Substitutions in a minibinder against Ena/VASP-like protein

Target, Ena/VASP-like protein: IEQSICQARASVMVYDDASKKWVPIKPGQQGFSRINIYHNTANNTFRVVGVKLQDQQVVINYSIVKGLKYNQATPTFHQWRDARQVYGLNFASKEEATTFSNAMMFALNVLSSPDSGGNIFMKCEVNASYYSNSHL

Starting binder, 86 residues: MSEEEKFIQENRKTAEGMIKVVELLGKKQGKSKEEVEKIKELLKKAGKNEKLMEEVKIHFGVYLMYEEFDFKDFAEKLEELLEEYQ

Folding the sequences together gives this model.
Amino acid sequence: IEQSICQARASVMVYDDASKKWVPIKPGQQGFSRINIYHNTANNTFRVVGVKLQDQQVVINYSIVKGLKYNQATPTFHQWRDARQVYGLNFASKEEATTFSNAMMFALNVLSSPDSGGNIFMKCEVNASYYSNSHL
Amino acid sequence: MSEEEKFIQENRKTAEGMIKVVELLGKKQGKSKEEVEKIKELLKKAGKNEKLMEEVKIHFGVYLMYEEFDFKDFAEKLEELLEEYQ
């Protein structure tokens, strides 16, 4: 039982270390995807799911882990990494980028808390946003 | 969040800020003055072009995400971007 906590349009990119360039996460697939953050409220887990607008293929399904460092490199390009890859989202607008980053910070705040219930974290979204901007 | 992390976060949006970050990382990683000055000069040039700086920001962020900042590789990337935006 998952609930979407945000939707935003973005092109999903990965950083190719060999060429030092941002490339589409799926080869040959330029274009926007609808990116959701899904919250599983039963176990307080979150994942980023991107579905290509043109053909509805899933291009990213990423479990958000505690301590993920989310970088807002520009108002419309955000990025993060794991042990294998650096991921980028090139958003269709600043408003969508802000909506997504607020939801990401909410998710990271929930994951960093020992136990507090979801409603408390929603009341602290302003603090989480401030906190997240200072962590990258 | 450490003081170092806060400093880097606050200084990654302009060429002037990036120069401060590169100076900090150069000292921390034991880089020569020549290595640091090369990147500072490249960043000063890039800072004159707003469109180029948007591209620099998305690459700079990646270099900051690795355990060590690769000065040689970043200098080469900056040179490439400066040529591309000529």
């Amino acid at each position: 039982i998952e609930q979407s906590i945000c939707q935003a349009r973005a092109s999903v990119m990965v950083y190719d270390d060999a060429s030092k360039k941002w490339v589409p996460i799926k080869p040959g697939q330029q274009g926007f995807s609808r990116i959701n953050i899904y919250h599983n409220t039963a176990n307080n887990t979150f994942r980023v799911v991107g579905v290509k607008l043109q053909d509805q293929q899933v291009v990213i399904n990423y479990s958000i882990v505690k301590g993920l460092k989310y970088n807002q490199a520009t108002p419309t390009f955000h990025q993060w990494r794991d042990a294998r890859q650096v991921y980028g989202l090139n958003f269709a607008s600043k408003e969508e980028a802000t909506t997504f980053s607020n939801a990401m910070m909410f998710a990271l705040n929930v994951l960093s808390s020992p136990d507090s219930g979801g409603n408390i974290f929603m009341k602290c979204e302003v603090n989480a946003s401030y906190y997240s901007n200072s962590h990258l | 969040m450490s003081e170092e992390e806060k400093f880097i976060q606050e200084n990654r949006k302009t060429a002037e800020g990036m120069i401060k970050v590169v100076e900090l990382l150069g000292k921390k990683q034991g880089k020569s003055k020549e290595e640091v000055e090369k990147i500072k000069e490249l960043l000063k040039k890039a800072g004159k072009n707003e469109k180029l700086m948007e591209e620099v920001k998305i690459h700079f962020g990646v270099y900051l995400m690795y355990e060590e900042f690769d000065f040689k590789d970043f200098a080469e990337k900056l040179e490439e971007l400066l040529e591309e935006y000529q």

Nothing here is measured in the laboratory: all structures and all effects on binding are computed predictions.

1. Q: In the binder, Q9 has no steady contact, H59 hydrogen-bonds to and rests on target Y15, and M65 lies along target Q79, W80 and R81, with a backbone hydrogen bond to R81. Indicate whether Q9→W, H59→L and M65→Q together raise, lower or preserve predicted binding. A: They lower it sharply, so the starting design remains the parent, the best design so far. The variant cannot be placed reliably on the target. Leucine lacks histidine's hydrogen-bonding ring and glutamine is more polar than methionine, but no single substitution can be blamed.

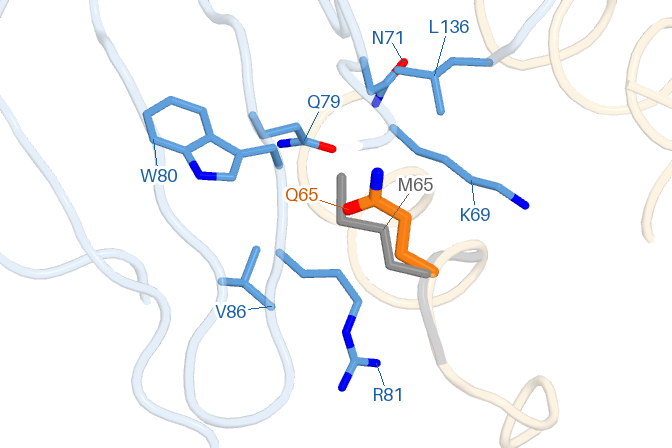
M65→Q laid onto the parent's pose near target Q79, W80 and R81, with the old side chain gray, the new one orange and target residues blue. Only one of the repeated predictions is pictured each time, with dashes for its possible hydrogen bonds; the text goes by what most predictions agree on, which may be fewer bonds.

2. Q: Binder R12, in helix 1, only grazes target N71. If the binder carried R12→Q, would its predicted binding get stronger? A: Yes, it would, and this variant becomes the parent. Q12 hydrogen-bonds to target N71. The shorter, neutral amide probably suits an asparagine partner better than arginine's long, charged side chain does.

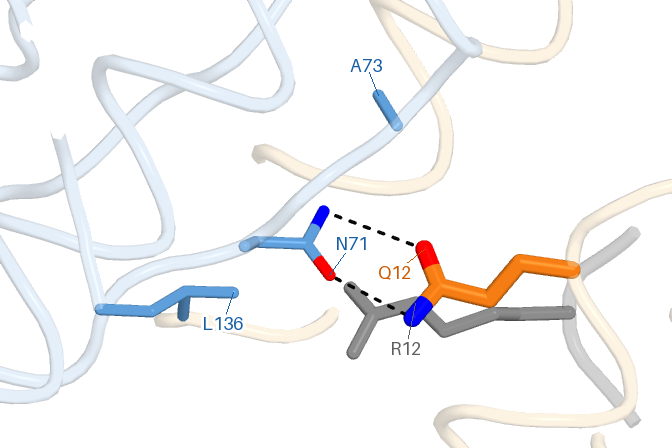
R12→Q with target N71 and A73.

3. Q: Binder G61, in helix 4, makes faint contact with target N71 and Q79. Classify the predicted effect of G61→F on binding as increased, decreased or unchanged. A: Greatly decreased, and the parent stays. F61 presses against target N71, Q79, W80 and V86, and binder E54 now meets target T74. However, binder Q12 loses its bond to N71, and binder M65 leaves Q79 and W80. The ring appears to make room for itself by displacing more useful contacts.

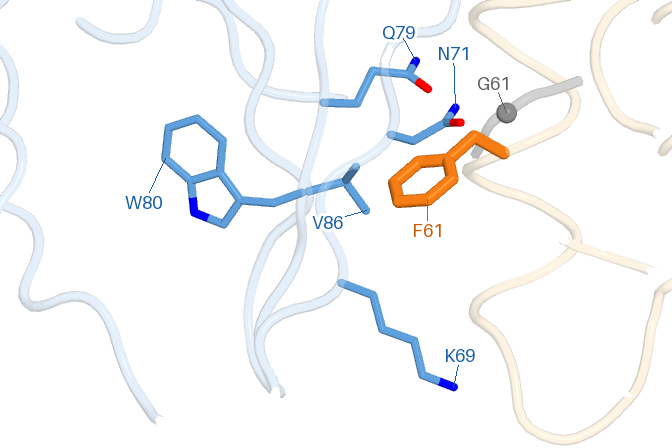
G61→F among target N71, Q79, W80 and V86.

4. Q: In helix 4, binder E54 brushes target T74, and G61 brushes target N71 and Q79. Binder I58 nestles against target W22 and F77, its backbone hydrogen-bonding to W22 and Q79. Do E54→I, I58→L and G61→L strengthen or weaken the modelled complex? A: They weaken it severely and are dropped. No dependable binding arrangement emerges. Crowding at position 61 would fit trial 3, though the other substitutions may contribute.

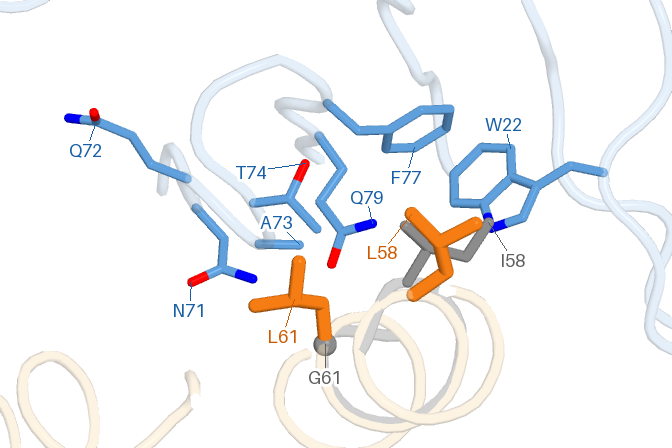
I58→L and G61→L laid onto the parent's pose near target W22, N71, F77 and Q79.

5. Q: Suppose G61→N alone were introduced, at the binder glycine that skims target N71 and Q79. What would happen to predicted binding? A: It would weaken greatly, so glycine stays. The model cannot settle on a bound position. Since a modest polar side chain fares badly, as an aromatic one does, the likely problem is space: helix 4 seems to approach the target too closely here for either.

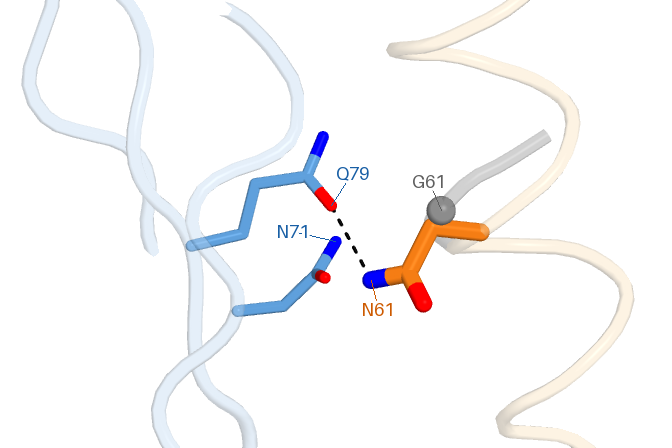
G61→N with target N71 and Q79.

6. Q: Binder E5, in helix 1, forms a salt bridge with target K69. Indicate whether E5→K raises, lowers or preserves predicted binding. A: It lowers it, and the parent is kept. K5 finds no lasting partner on the target. Reversing the charge removes the salt bridge and probably adds repulsion between the lysines.

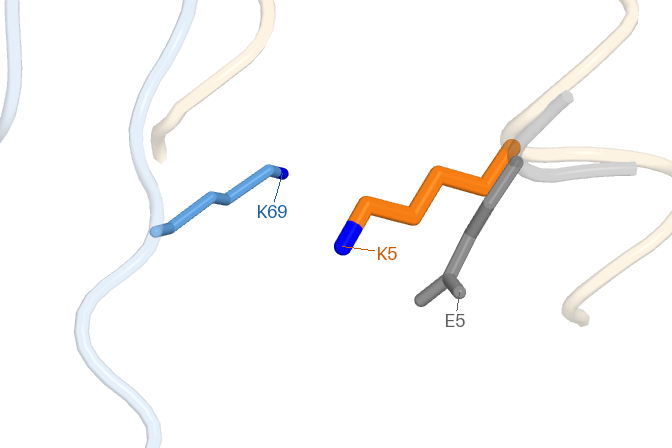
E5→K with target K69.

7. Q: Binder Q12 hydrogen-bonds to target N71. In helix 5, binder D73 and K77 both lie against target K20, D73 forming a salt bridge and K77 bonding to its backbone. If the binder carried Q12→Y, D73→Q and K77→P, would predicted binding get stronger? A: No, it would be far weaker, and none is kept. The placement of the binder becomes uncertain. Tyrosine may be too bulky beside N71, glutamine cannot form the salt bridge, and proline may disrupt helix 5; their effects cannot be separated.

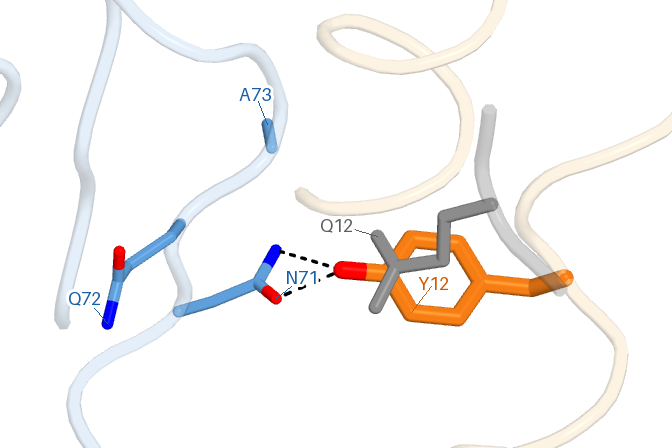
Q12→Y with target N71, Q72 and A73.

8. Q: Binder E5 pairs with target K69, and binder K57 rests on target T74. In the loop after helix 4, binder Y66 hydrogen-bonds to target D17 and leans on target R81. Classify the predicted effect of E5→K, K57→V and Y66→F on binding as increased, decreased or unchanged. A: Decreased by a wide margin, leaving the parent in place. No trustworthy complex is obtained. E5→K is already unfavorable alone. The further drop may reflect valine's short reach and poor fit to helices, or the loss of tyrosine's hydroxyl.

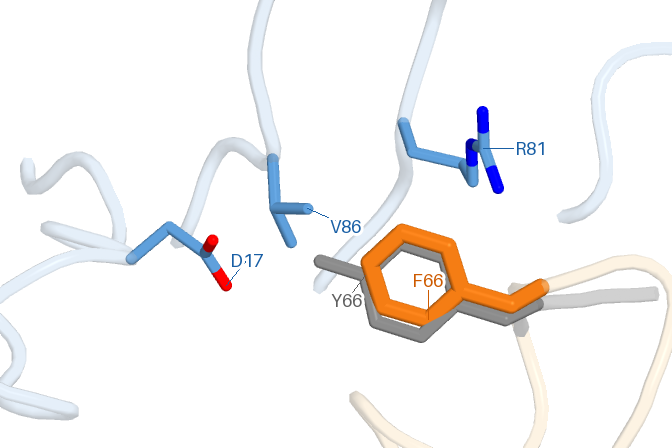
Y66→F with target D17, R81 and V86.

9. Q: Binder V21, in helix 2, has no steady target contact. Binder I58 sits against target W22 and F77, with backbone bonds to W22 and Q79, and binder Y66 engages target D17 and R81. Do V21→I, I58→V and Y66→K strengthen or weaken the modelled complex? A: They strengthen it, and all pass into the new parent. I21 stays off the interface, V58 retains isoleucine's contacts, and K66 only grazes R81, without the bond to D17. These contacts do not explain the gain, and no substitution can be credited individually.

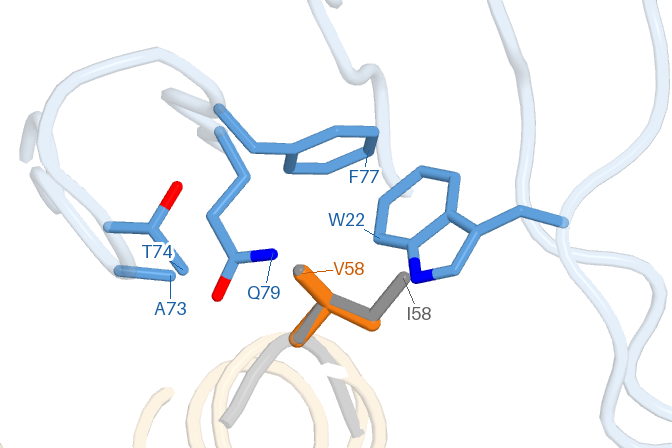
I58→V with target W22, F77 and Q79.

10. Q: Binder E5 pairs with target K69, binder V62 in helix 4 fits against target Y15, W22 and V86, and binder K66 brushes target R81. Suppose E5→D, V62→F and K66→R were introduced. What would happen to predicted binding? A: It would fall steeply, so the parent stands. The binder has no convincing position on the target. Phenylalanine may overfill the hydrophobic spot that valine occupies, although the shorter acid at 5 or the arginine at 66 could also matter.

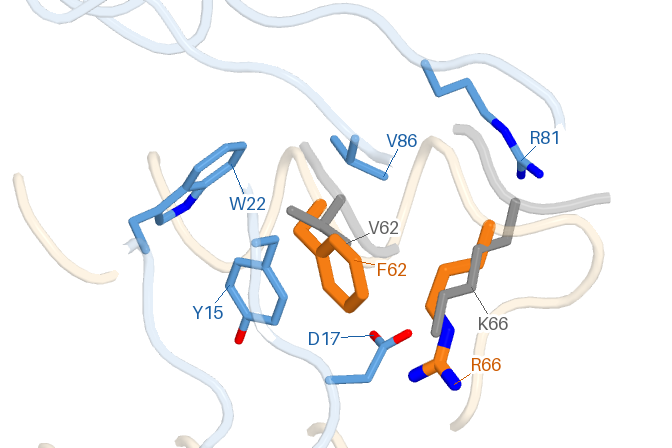
V62→F and K66→R with target Y15, D17, W22, R81 and V86.

11. Q: In the current parent, binder Q9 skims target N71 and Q72, loop residue K13 has no steady contact, and E54 skims target T74. Indicate whether Q9→S, K13→H and E54→R raise, lower or preserve predicted binding. A: They raise it, and this variant takes over as parent. S9 makes no lasting contact, H13 hydrogen-bonds to the backbone of target A73, and R54 hydrogen-bonds to target T76 and N90. The added polar contacts are a plausible cause, but this trial cannot say which substitution matters.

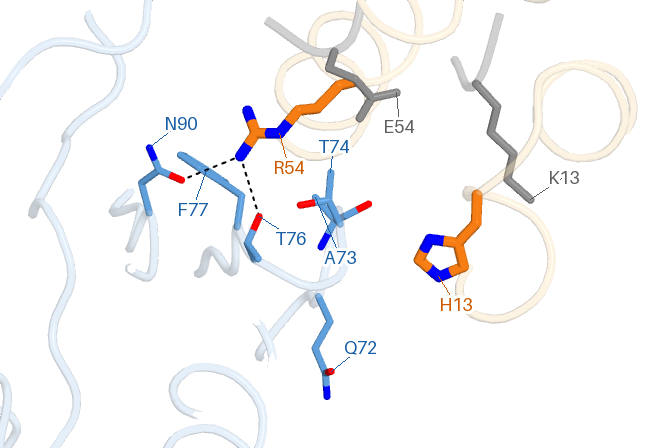
E54→R and K13→H with target A73, T76 and N90.

12. Q: Binder E10 has no steady contact, and binder V58 lies against target W22 and F77, with backbone bonds to W22 and Q79. Binder K66 forms a salt bridge with target D17 in this parent. If the binder carried E10→S, V58→W and K66→R, would predicted binding get stronger? A: No, it would weaken drastically, and the set is discarded. The model gives no reliable complex. Tryptophan is probably too large for valine's place, though K66→R, shared with trial 10, cannot be cleared.

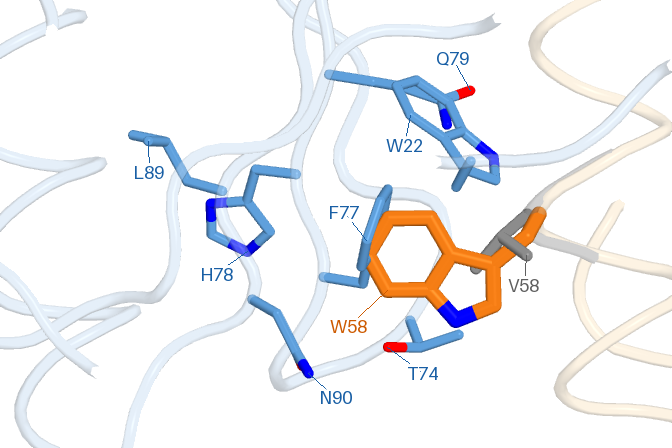
V58→W laid onto the parent's pose near target W22, F77 and Q79.

13. Q: Binder V58 contacts target W22, F77 and Q79, binder H59 bonds to and rests on target Y15, and binder D73 pairs with target K20. Classify the predicted effect of V58→I, H59→D and D73→E on binding as increased, decreased or unchanged. A: Essentially unchanged, so the parent is retained. I58 adds contact with target T74 but loses the backbone bond to W22, while D59 trades Y15 for a hydrogen bond to W22. E73 keeps the salt bridge, although binder K77 no longer rests against K20. Gains and losses may roughly cancel.

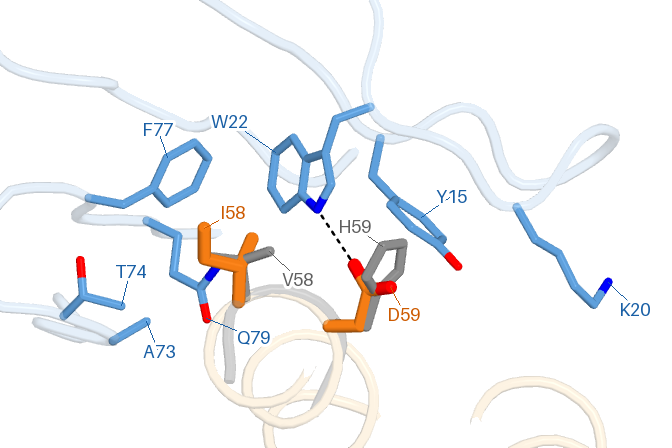
V58→I and H59→D with target Y15, W22, T74 and F77.

14. Q: Binder D73 lies against target K20 and forms a salt bridge with it. Does D73→Y strengthen or weaken the modelled complex? A: It weakens it, and aspartate stays. Y73 still touches K20, but the salt bridge is gone. An aromatic ring against the lysine apparently cannot make up for the missing negative charge.

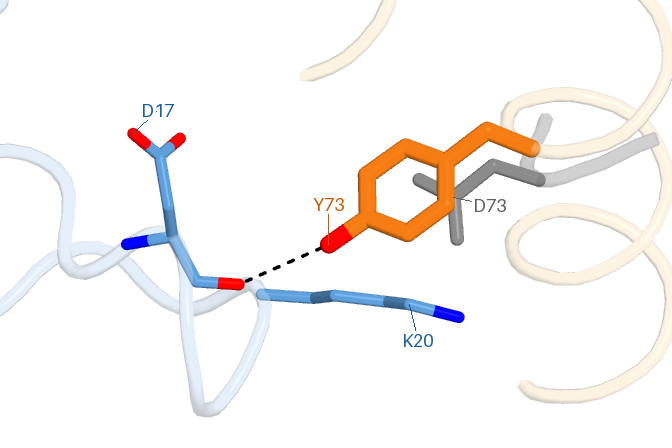
D73→Y with target D17 and K20.

15. Q: Binder H13 bonds to the backbone of target A73, binder V58 contacts target W22, F77 and Q79, and binder Y63 in helix 4 lightly touches target Y15 and K20. Suppose H13→K, V58→P and Y63→F were introduced. What would happen to predicted binding? A: It would be much weaker, and the parent remains. The bound arrangement is left unresolved. Proline is the likeliest culprit, since it lacks a backbone NH and could distort helix 4 where it bonds to the target, but it is not tested alone.

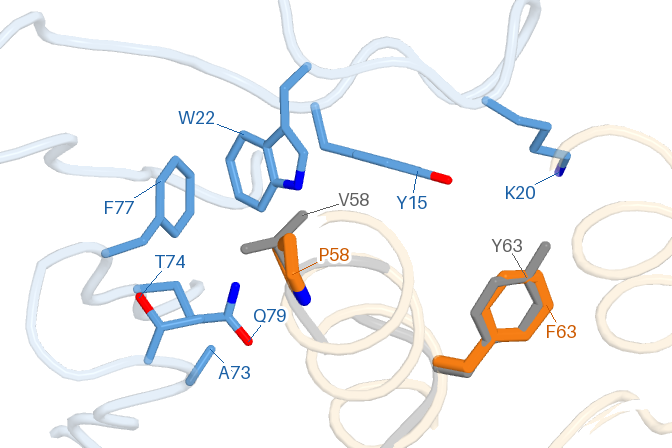
V58→P and Y63→F laid onto the parent's pose near target Y15, K20, W22 and F77.

16. Q: Binder R54 hydrogen-bonds to target T76 and N90. Indicate whether R54→D raises, lowers or preserves predicted binding. A: It roughly preserves it, and the parent keeps R54. D54 loses those bonds and merely brushes target T74. Arginine's contacts therefore seem to add little, which suggests that the gain in trial 11 may owe more to Q9→S or K13→H.

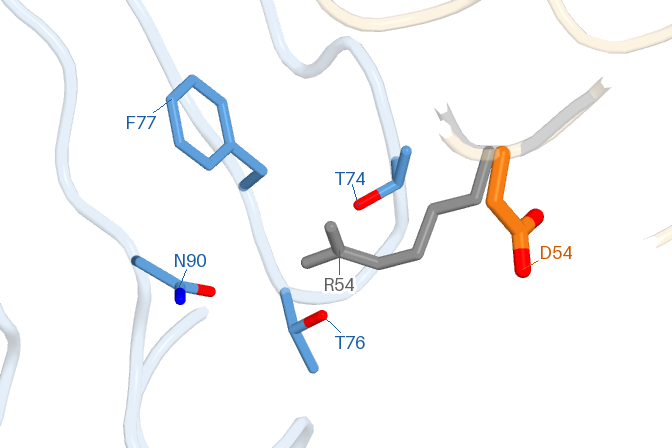
R54→D with target T74, T76 and N90.

17. Q: Binder H13 bonds to the backbone of target A73, binder V58 contacts target W22, F77 and Q79, and binder K77 lies along target K20 and bonds to its backbone. If the binder carried H13→Y, V58→L and K77→D, would predicted binding get stronger? A: No, it would weaken instead, and none is carried forward. Y13 rests on A73 and bonds to the backbone of target Q72. L58 keeps its hydrophobic contacts and Q79 bond but loses the W22 bond, and D77 touches K20 without bonding. Binder H59 and D73 gain contacts with K20, while binder M65 loses its backbone bond to target R81. A small shift of helix 4 could account for the decline.

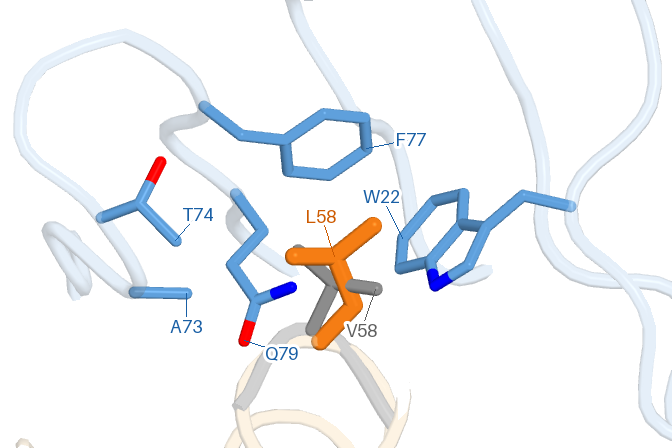
V58→L with target W22, F77 and Q79.

18. Q: Binder D73 rests against target K20 in a salt bridge. Classify the predicted effect of D73→E alone on binding as increased, decreased or unchanged. A: About unchanged, so the parent stays. E73 keeps both the close contact and the salt bridge. Together with trial 14, this suggests that charge matters more here than exact length.

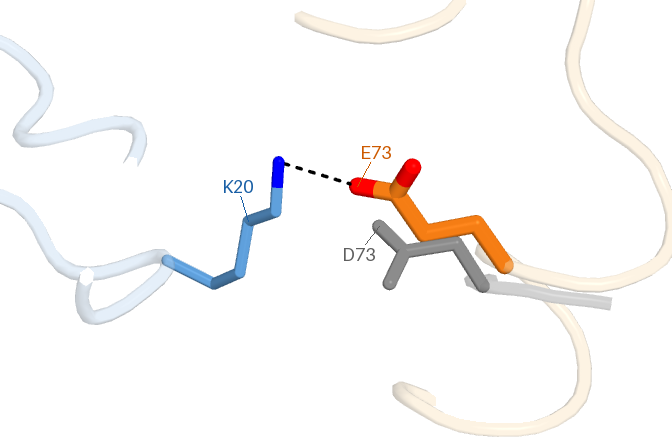
D73→E with target K20.

The best design is the variant from trial 11, carrying Q9→S, R12→Q, K13→H, V21→I, E54→R, I58→V and Y66→K. It is predicted to bind far better than the starting design, and its interface is modelled with confidence.

Final binder: MSEEEKFISENQHTAEGMIKIVELLGKKQGKSKEEVEKIKELLKKAGKNEKLMREVKVHFGVYLMKEEFDFKDFAEKLEELLEEYQ

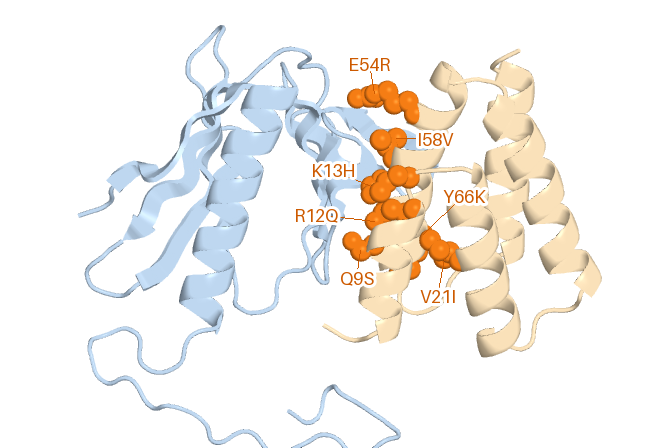
The final complex, with the target pale blue, the binder pale orange and side chains that differ from the start as orange spheres.

The predictions favor a binder whose helix 4 lies close against the target's aromatic surface. That means valine or isoleucine at binder position 58, facing target W22 and F77 with a backbone bond to Q79, and glycine at 61. The best design also retains V62 against target Y15, W22 and V86, and M65 along target Q79 to R81, although neither is varied alone.

Around this core, the predictions favor an acid at binder position 5 for target K69, either acid at 73 for target K20, and glutamine at 12 for target N71. Binder H13, H59, K66 and K77 supply polar contacts to target A73, Y15, D17 and K20 respectively, with less certain individual value, and position 54 tolerates either charge.

The clearest things to avoid are added bulk at binder position 61 and loss of the negative charge at 5 or 73. Large aromatics at 58 or 62 and proline in the contacting helices also look unfavorable, though they are seen only alongside other substitutions.